# Side-chain swaps in a nanobody against a Legionella ThiJ/PfpI protease

The target is a ThiJ/PfpI-family intracellular protease from Legionella: MASLDGLKIAILLTDGFEQVEMVKPREALQSLGAQTFLISNKASVQGWNHTEKADFFKVDVFLENANPNEYDALLLPGGVRNPDTLRTIPEAIDFIKNIHEHHKVIGAICHGPWLLINAKIINARRLTSWPSIKIDLINAGGTWINRSVVQDRNIVTSRKPEDIPDFNQVLIEQLINYKKHHSHMKIEF

The starting nanobody, numbered sequentially rather than by an antibody scheme, is: QVQLQESGGGSVQPGGSLTLSCAASGYIASDLSMGWFRQAPGKENEGVAAINGRSGTPTYADSVKGRFTISRDNAKDTVYLRMNSLKPEDTAIYYCASFELEGRVVLPIYYWGQGTQVTVSS

The two are predicted to dock like this:
């Protein structure tokens, strides 16, 4: 049985995401048995390699129809246009809030943490991001840490594509922990 | 990042005592609960004892009440489990964890240790 078998991972994005920041984490999670679902306000989304347009990806679930309760975790890739657009969409922010309210794992990389600001879930949290948005995170009440990956409870963040291996490792560890808790039984004392 | 390291496991005869300790490296929010879980051979994980992060109140599984005591060192992020009057049924791998606790219900567990073996046999 694969380590992440049975888990459903929401990947929330729109046009202009940094392609490797979606593809590499998705591949890592899928290789361990997770199902992944691209969720967007569009039927197809285009990745970017820095400033150059890259591939188109079919969206699995239209955001207006997405039920956050159906997912075990949330992945927020970076790129600049992607989170800059998504942070203005109320349904996207509500989706993120619901995932967080249920203490589910949220991975965000590069500029993806902008979305966490709009969801108002980073006060008194330790996290990281692409360095240019450090001051935004601080002004929103977070503590910015210059490391390849930072975890604070359910929130896992990284800075850039070079951090993806460390990002993936922590994300996988947290999903394995989540599966142990939720796939066996409710634990009480 | 946060790592939890258990120590103090070992083999004892029935009626014996052991104290487990769990040292945290890195940051754990002060309002998170910490506690102990165990997994016996062929069985599912069960909660053993916890200290509520907000109230400081200890909670115990019925099977260990009166025999086990959980405590936390306020000067360090270290949690102890003092286990007295050990029985063969207490044989398990014991895991330290940090998690959200709502009443007696464990919500998501954010941090797990690697585990330490406790064996109670003659």
């Amino acid at each position: 049985m694969a380590s992440l078998d049975g888990l459903k991972i929401a990947i929330l994005l729109t046009d202009g995401f940094e392609q490797v920041e979606m593809v590499k984490p998705r591949e890592a999670l899928q290789s361990l048995g997770a199902q992944t679902f691209l969720i967007s306000n569009k039927a197809s989304v285009q990745g970017w390699n820095h400033t150059e347009k890259a591939d188109f990806f079919k969206v699995d679930v239209f955001l207006e129809n997405a039920n956050p309760n159906e997912y075990d975790a949330l992945l927020l890739p970076g790129g600049v246009r992607n989170p800059d657009t998504l942070r203005t969409i109320p349904e996207a922010i509500d989706f993120i809030k619901n995932i967080h309210e249920h203490h589910k794992v949220i991975g965000a990389i590069c500029h993806g943490p902008w979305l966490l600001i709009n969801a108002k879930i980073i006060n008194a949290r330790r996290l990281t991001s692409w360095p240019s948005i450090k001051i935004d995170l601080i002004n929103a009440g977070g503590t910015w840490i210059n490391r390849s990956v930072v975890q604070d409870r359910n929130i896992v963040t990284s800075r850039k594509p070079e951090d993806i291996p460390d990002f993936n490792q922590v994300l996988i560890e947290q999903l394995i922990n989540y599966k142990k808790h939720h796939s066996h039984m409710k634990i009480e004392f | 990042q946060v790592q939890l390291q258990e120590s103090g496991g070992g083999s004892v005869q029935p009626g014996g005592s052991l104290t487990l300790s769990c040292a945290a490296s890195g940051y754990i929010a002060s309002d998170l609960s910490m506690g102990w879980f165990r997994q016996a051979p062929g069985k599912e994980n069960e909660g053993v004892a916890a200290i509520n992060g907000r109230s400081g109140t200890p909670t115990y599984a019925d099977s260990v009440k009166g025999r086990f005591t959980i405590s936390r060192d306020n000067a360090k992020d270290t949690v102890y489990l003092r286990m007295n009057s050990l029985k063969p049924e207490d044989t398990a791998i014991y895991y330290c964890a940090s998690f959200e606790l709502e009443g007696r219900v464990v919500l998501p567990i954010y941090y797990w240790g690697q585990g330490t073996q406790v064996t109670v046999s003659s």

All structures and binding effects here are computed, not measured.

## Y27T+D31E+Y110I

Binder Y27 rests on target R126, and D31 grazes target R153. In CDR3, Y110 lies against target R153 and N154 and hydrogen-bonds to H103 and Q174. Against the target, Y27T+D31E+Y110I makes for a far worse predicted binder. No reliable pose emerges; losing two aromatic rings may be responsible.

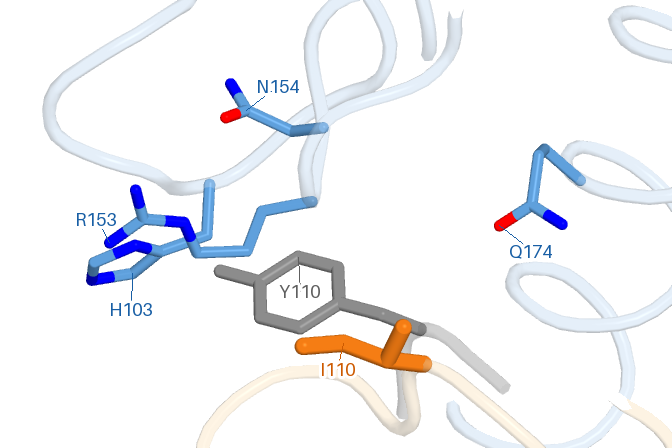
Y110I is shown with target H103, R153, N154 and Q174 (old side chain gray, new orange, target blue). Dashes in these pictures mark polar contacts in a single prediction; the text counts only contacts that most of the models share.

## L101I+P108L+Y111F

In CDR3, L101 touches target F189, P108 touches target H103, and Y111 meets target Q151 and hydrogen-bonds to the R153 backbone. The variant is annotated as lowering predicted affinity. L108 adds target Y178, but F111 lacks the hydroxyl and loses its bond, while binder Y110 loses its bond to target H103. These polar losses may outweigh the added packing.

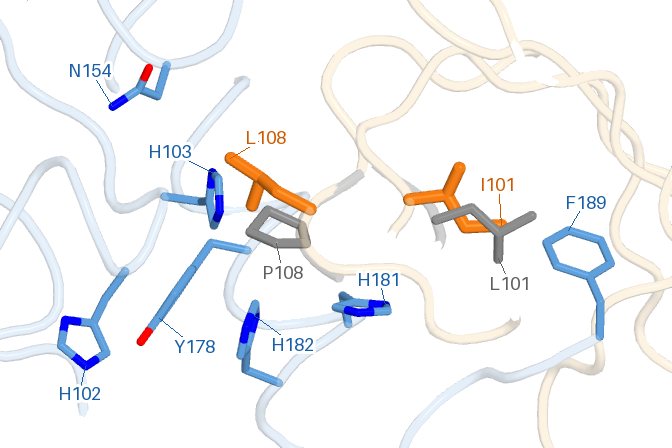
P108L and L101I appear with target H103, Y178 and F189.

## A50L+V106L+Y110F

In CDR2, A50 touches target F189. Binder V106 contacts target H181, I187 and F189, and Y110 hydrogen-bonds to target H103. Once this variant is adopted, the nanobody is predicted to bind far more tightly, and it becomes the baseline.

The pose shifts: L50 stays on target F189, L106 settles on target M185 and I187, and F110 leans on target H103. Binder Y95 gains target K180 and H181, and binder E100 forms a salt bridge with target R153. The larger leucine at 106 may suit this hydrophobic stretch, but no swap is isolated.

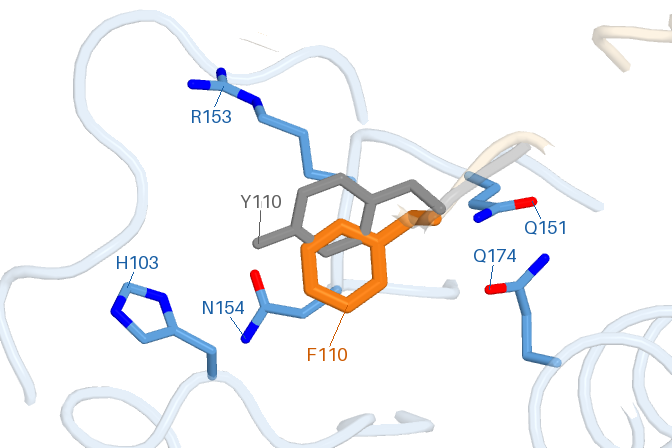
Y110F appears with target H103, Q151, R153, N154 and Q174.

## E100W+F110Q+Y111T

Binder E100, F110 and Y111 all engage target R153, through a salt bridge, packing and a bond to its backbone, respectively. With these swaps, the modelled complex seems far more loosely bound. Its pose is uncertain, plausibly because the arginine loses its charge partner and two neighbouring rings.

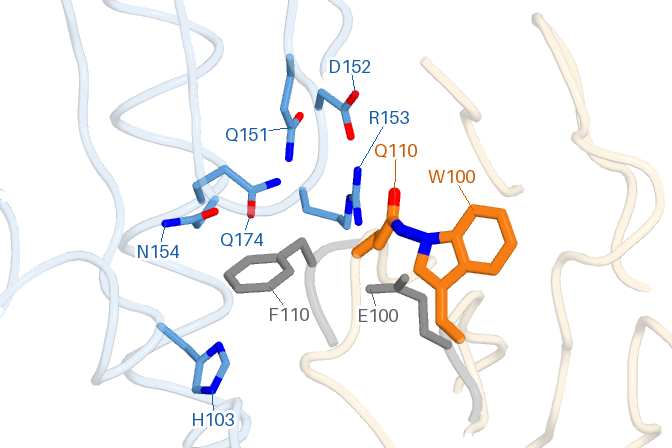
F110Q and E100W are overlaid on the earlier pose, near target H103, R153 and N154.

## Y27H+L50I+F110Y

Binder Y27 touches target R126, L50 touches target F189, and F110 sits among target H103, R153 and N154. In the computational screen, this variant is predicted to weaken binding greatly. H27 and I50 keep their partners and Y110 hydrogen-bonds to target H103, but framework N45 and Y95 lose their hold on target H181, and Y95 on K180 too. That loss may matter, though its cause is unclear.

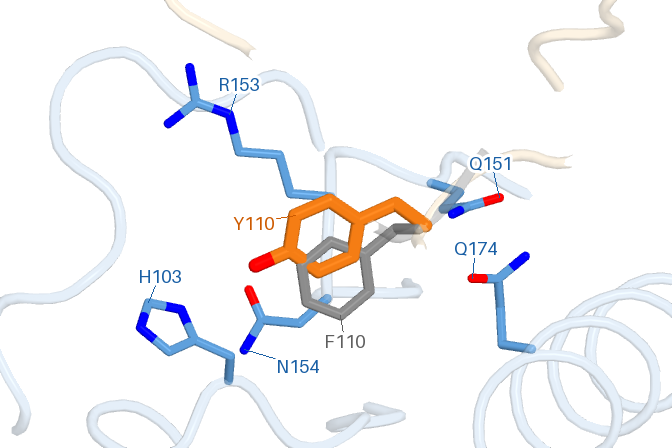
F110Y appears with target H103, Q151, R153, N154 and Q174.

## Y27F+F110L+Y111Q

Binder Y27 lies on target R126, while F110 and Y111 both contact target R153. Under these swaps, the interface is expected to become much weaker. No dependable pose results, and the loss of both adjacent CDR3 rings is again a plausible cause.

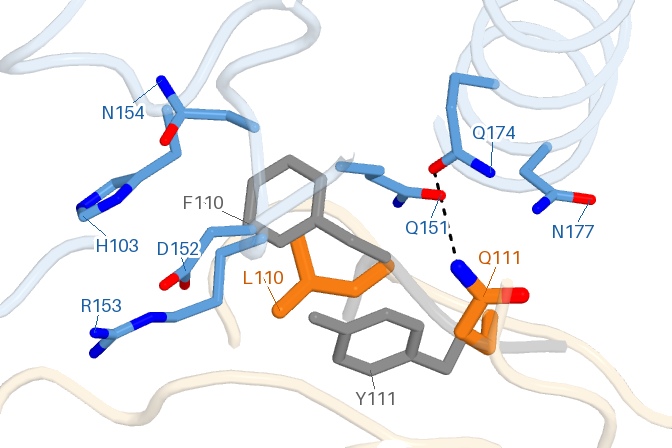
F110L and Y111Q appear with target H103, Q151, R153 and N154.

## Y27H+T59G+L106D

Binder Y27 meets target R126, T59 in CDR2 meets target F189, and L106 covers target M185 and I187. The swaps make for a far worse predicted binder. In a shifted pose, H27 keeps its partner, G59 nearly loses contact, and D106 only brushes target H182. Binder D62 also nears the like-charged target E188. Aspartate probably suits the leucine's hydrophobic site poorly.

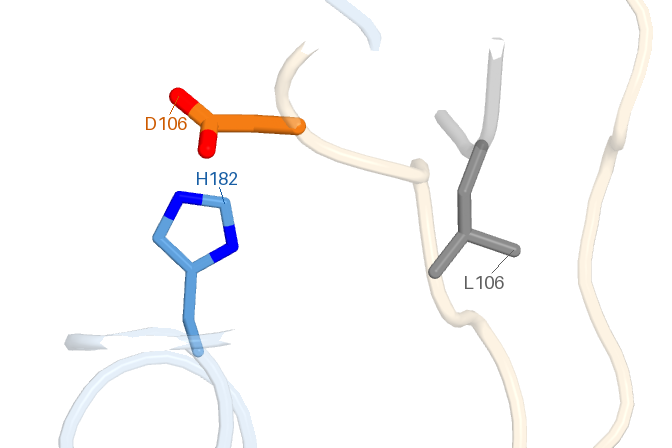
L106D appears near target H182, with the old binder overlaid on the new pose.

## L106M+P108S+Y111Q

In CDR3, L106 touches target M185 and I187, P108 touches target H103, and Y111 bonds to the target R153 backbone. The variant is annotated as sharply lowering predicted affinity. Without a trustworthy pose the reason is uncertain, although Y111 is also missing from earlier weakened variants.

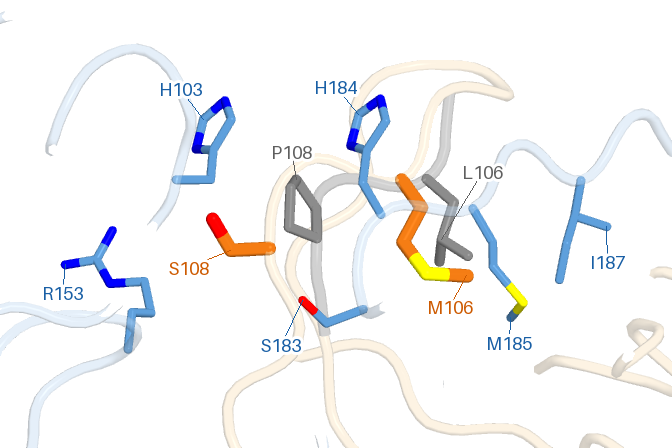
L106M and P108S are overlaid on the earlier pose, near target H103, M185 and I187.

## L50A+P108G+F110Y

Binder L50 rests on target F189, while P108 and F110 both touch target H103. Once these swaps are made, the nanobody is predicted to bind more tightly, giving a new baseline.

Y110 regains its hydrogen bond to target H103, which G108 scarcely touches. Binder F37 and F99 rejoin A50 around target F189, although the E100 salt bridge goes. Alanine may leave more room for the target's ring, and glycine may let CDR3 relax. F110Y has now accompanied both a gain and a loss, so its hydroxyl alone does not decide the outcome.

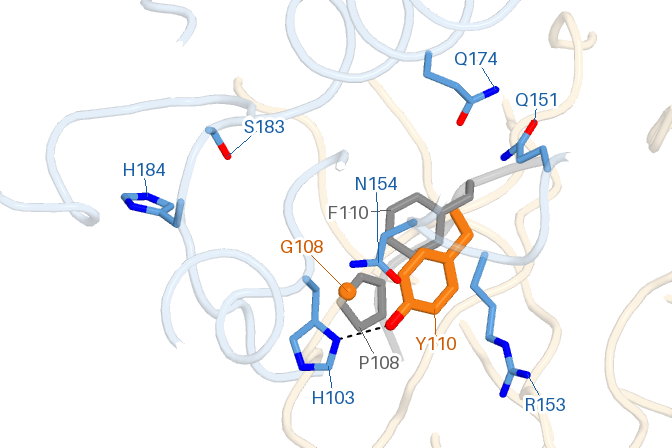
F110Y and P108G appear with target H103, R153, N154 and H184.

## I109V

In CDR3, I109 has no lasting target contact. With I109V, the modelled complex seems more tightly bound, and the swap joins the baseline. V109 has no lasting contact either, but framework E44 and E46 gain target K186, and binder L106 trades target F189 for M185. The benefit is presumably indirect, with the smaller side chain changing how the loop sits.

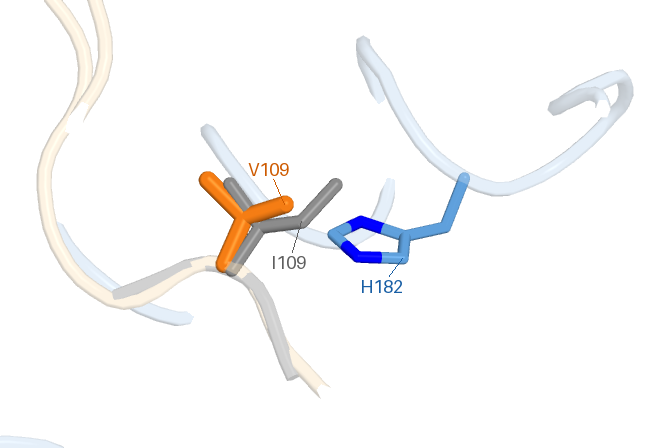
I109V appears with target H182.

## Y27W+L101M+Y111L

Binder Y27 touches target R126, L101 touches target F189, and Y111 engages target Q151 and R153. Computationally, this variant is predicted to weaken binding. W27 adds target D152 and M101 keeps its partner, but L111 merely skims target Q174 and N177. Losing the packing and hydrogen bond of Y111 is the likeliest cost.

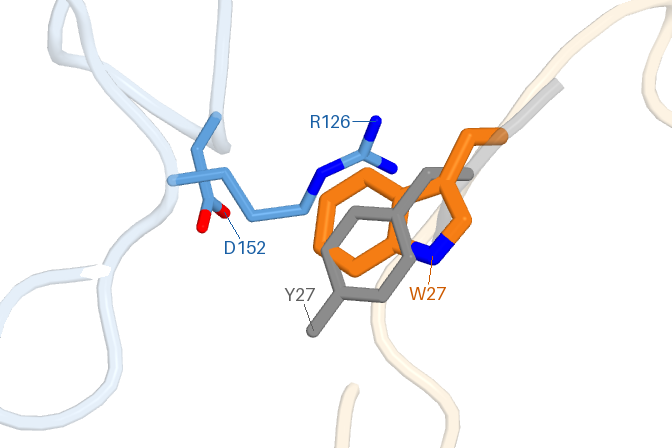
Y27W appears with target R126 and D152.

## Y27I+L32Q+E100Y

In CDR1, Y27 rests on target R126 and L32 on target R153; binder E100 grazes target H103. Under these swaps, the interface is expected to become far weaker. Q32 keeps its partner and Y100 leans on target H103, but I27 loses contact, and binder E44, N45 and T59 lose contacts along the target's C-terminal tail. A flat ring probably lies against target R126 better than isoleucine does.

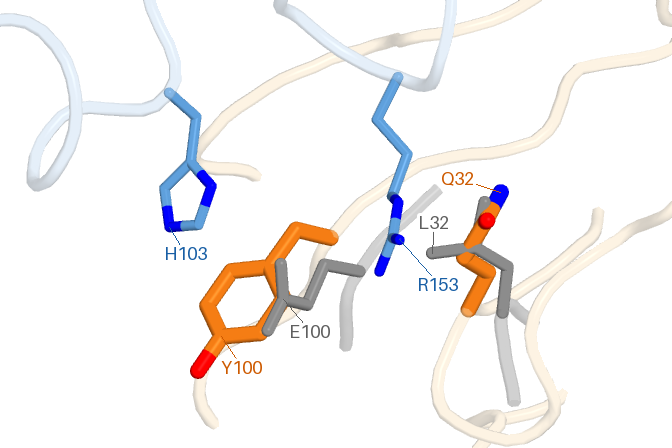
L32Q and E100Y appear with target H103 and R153.

## L101A+L106I+Y110W

Binder L101 touches target F189, L106 covers target M185 and I187, and Y110 hydrogen-bonds to target H103. The swaps make for a much worse predicted binder. A101 no longer reaches the target, I106 exchanges target M185 for F189, and W110 keeps its packing without the H103 bond. Binder F37 also leaves target F189, so poorer enclosure of that ring may contribute.

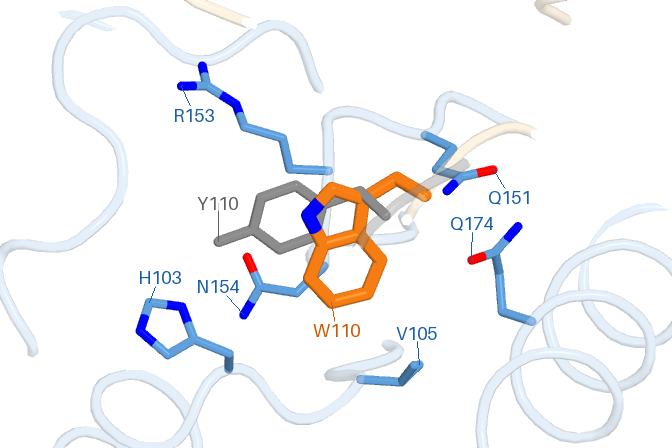
Y110W appears with target H103, R153, N154 and Q174.

## E100H+L106W+Y111L

Binder E100 brushes target H103, L106 lies on target M185 and I187, and Y111 holds target Q151 and R153. The variant is annotated as strongly lowering predicted affinity. No convincing pose forms; tryptophan may crowd the target's tail, compounding the loss of Y111.

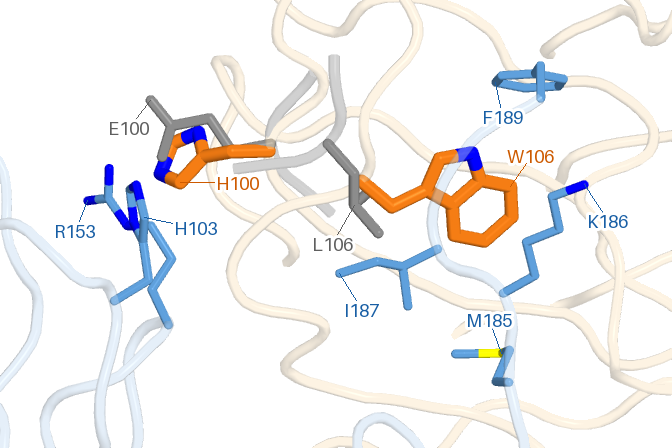
L106W and E100H appear with target H103, R153, M185 and I187.

## V105L

Binder V105 touches target E188. Once V105L is made, the nanobody is predicted to bind about as before, and the baseline stays. L105 touches target I187 instead, apparently an even exchange.

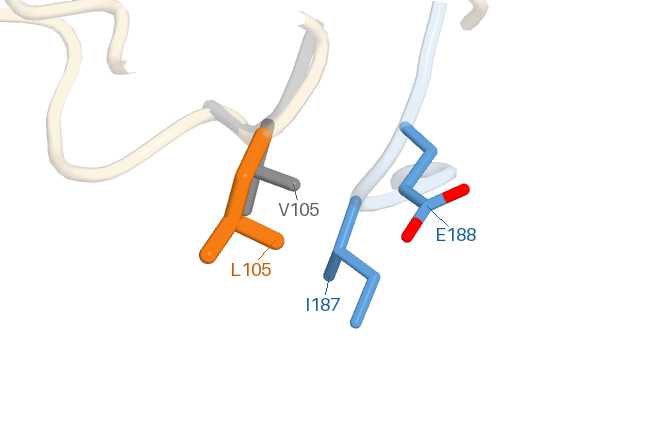
V105L appears with target I187 and E188.

## A29S+R104K+L107R

Binder A29 grazes target R153, R104 packs against and hydrogen-bonds to target F189, and L107 rests on target H103. With these swaps, the modelled complex seems about as tightly bound, and the baseline stays. S29 remains peripheral, K104 keeps the backbone pairing with target F189, and R107 makes a backbone hydrogen bond to target H103. Reliance on the backbone may explain this tolerance.

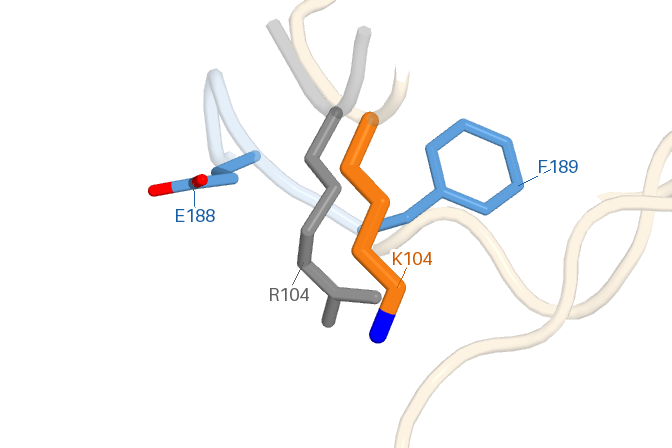
R104K appears with target E188 and F189.

## V106L+P108G+I109V and what the target wants

The best design carries V106L+P108G+I109V and is predicted to bind far better than the start: QVQLQESGGGSVQPGGSLTLSCAASGYIASDLSMGWFRQAPGKENEGVAAINGRSGTPTYADSVKGRFTISRDNAKDTVYLRMNSLKPEDTAIYYCASFELEGRVLLGVYYWGQGTQVTVSS

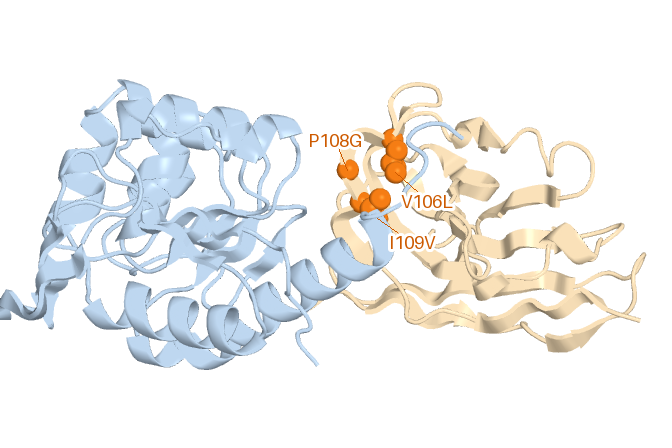
The final complex shows the target in pale blue and the binder in pale orange, with changed side chains as orange spheres.

The predictions favor aromatic rings around target H103, Q151, R153 and N154: tyrosine or phenylalanine at binder position 110, and tyrosine at 111 to bond to the R153 backbone. They also favor keeping binder Y27 on target R126.

Along the target's tail, they favor leucine at binder position 106 against M185 and I187, with binder F37, A50, T59, F99 and L101 enclosing target F189. Framework E44, N45, E46 and Y95 extend the grip across target K180 to K186. Small residues appear to suit binder positions 108 and 109, while 29, 104, 105 and 107 tolerate the swaps tried.

The predictions disfavor variants that replace binder Y27, L101 or Y111, put tryptophan or a nonaromatic residue at 110, or exchange L106 for aspartate, methionine, isoleucine or tryptophan. Only I109V and V105L are tested alone, so the other preferences are inferred from combined swaps.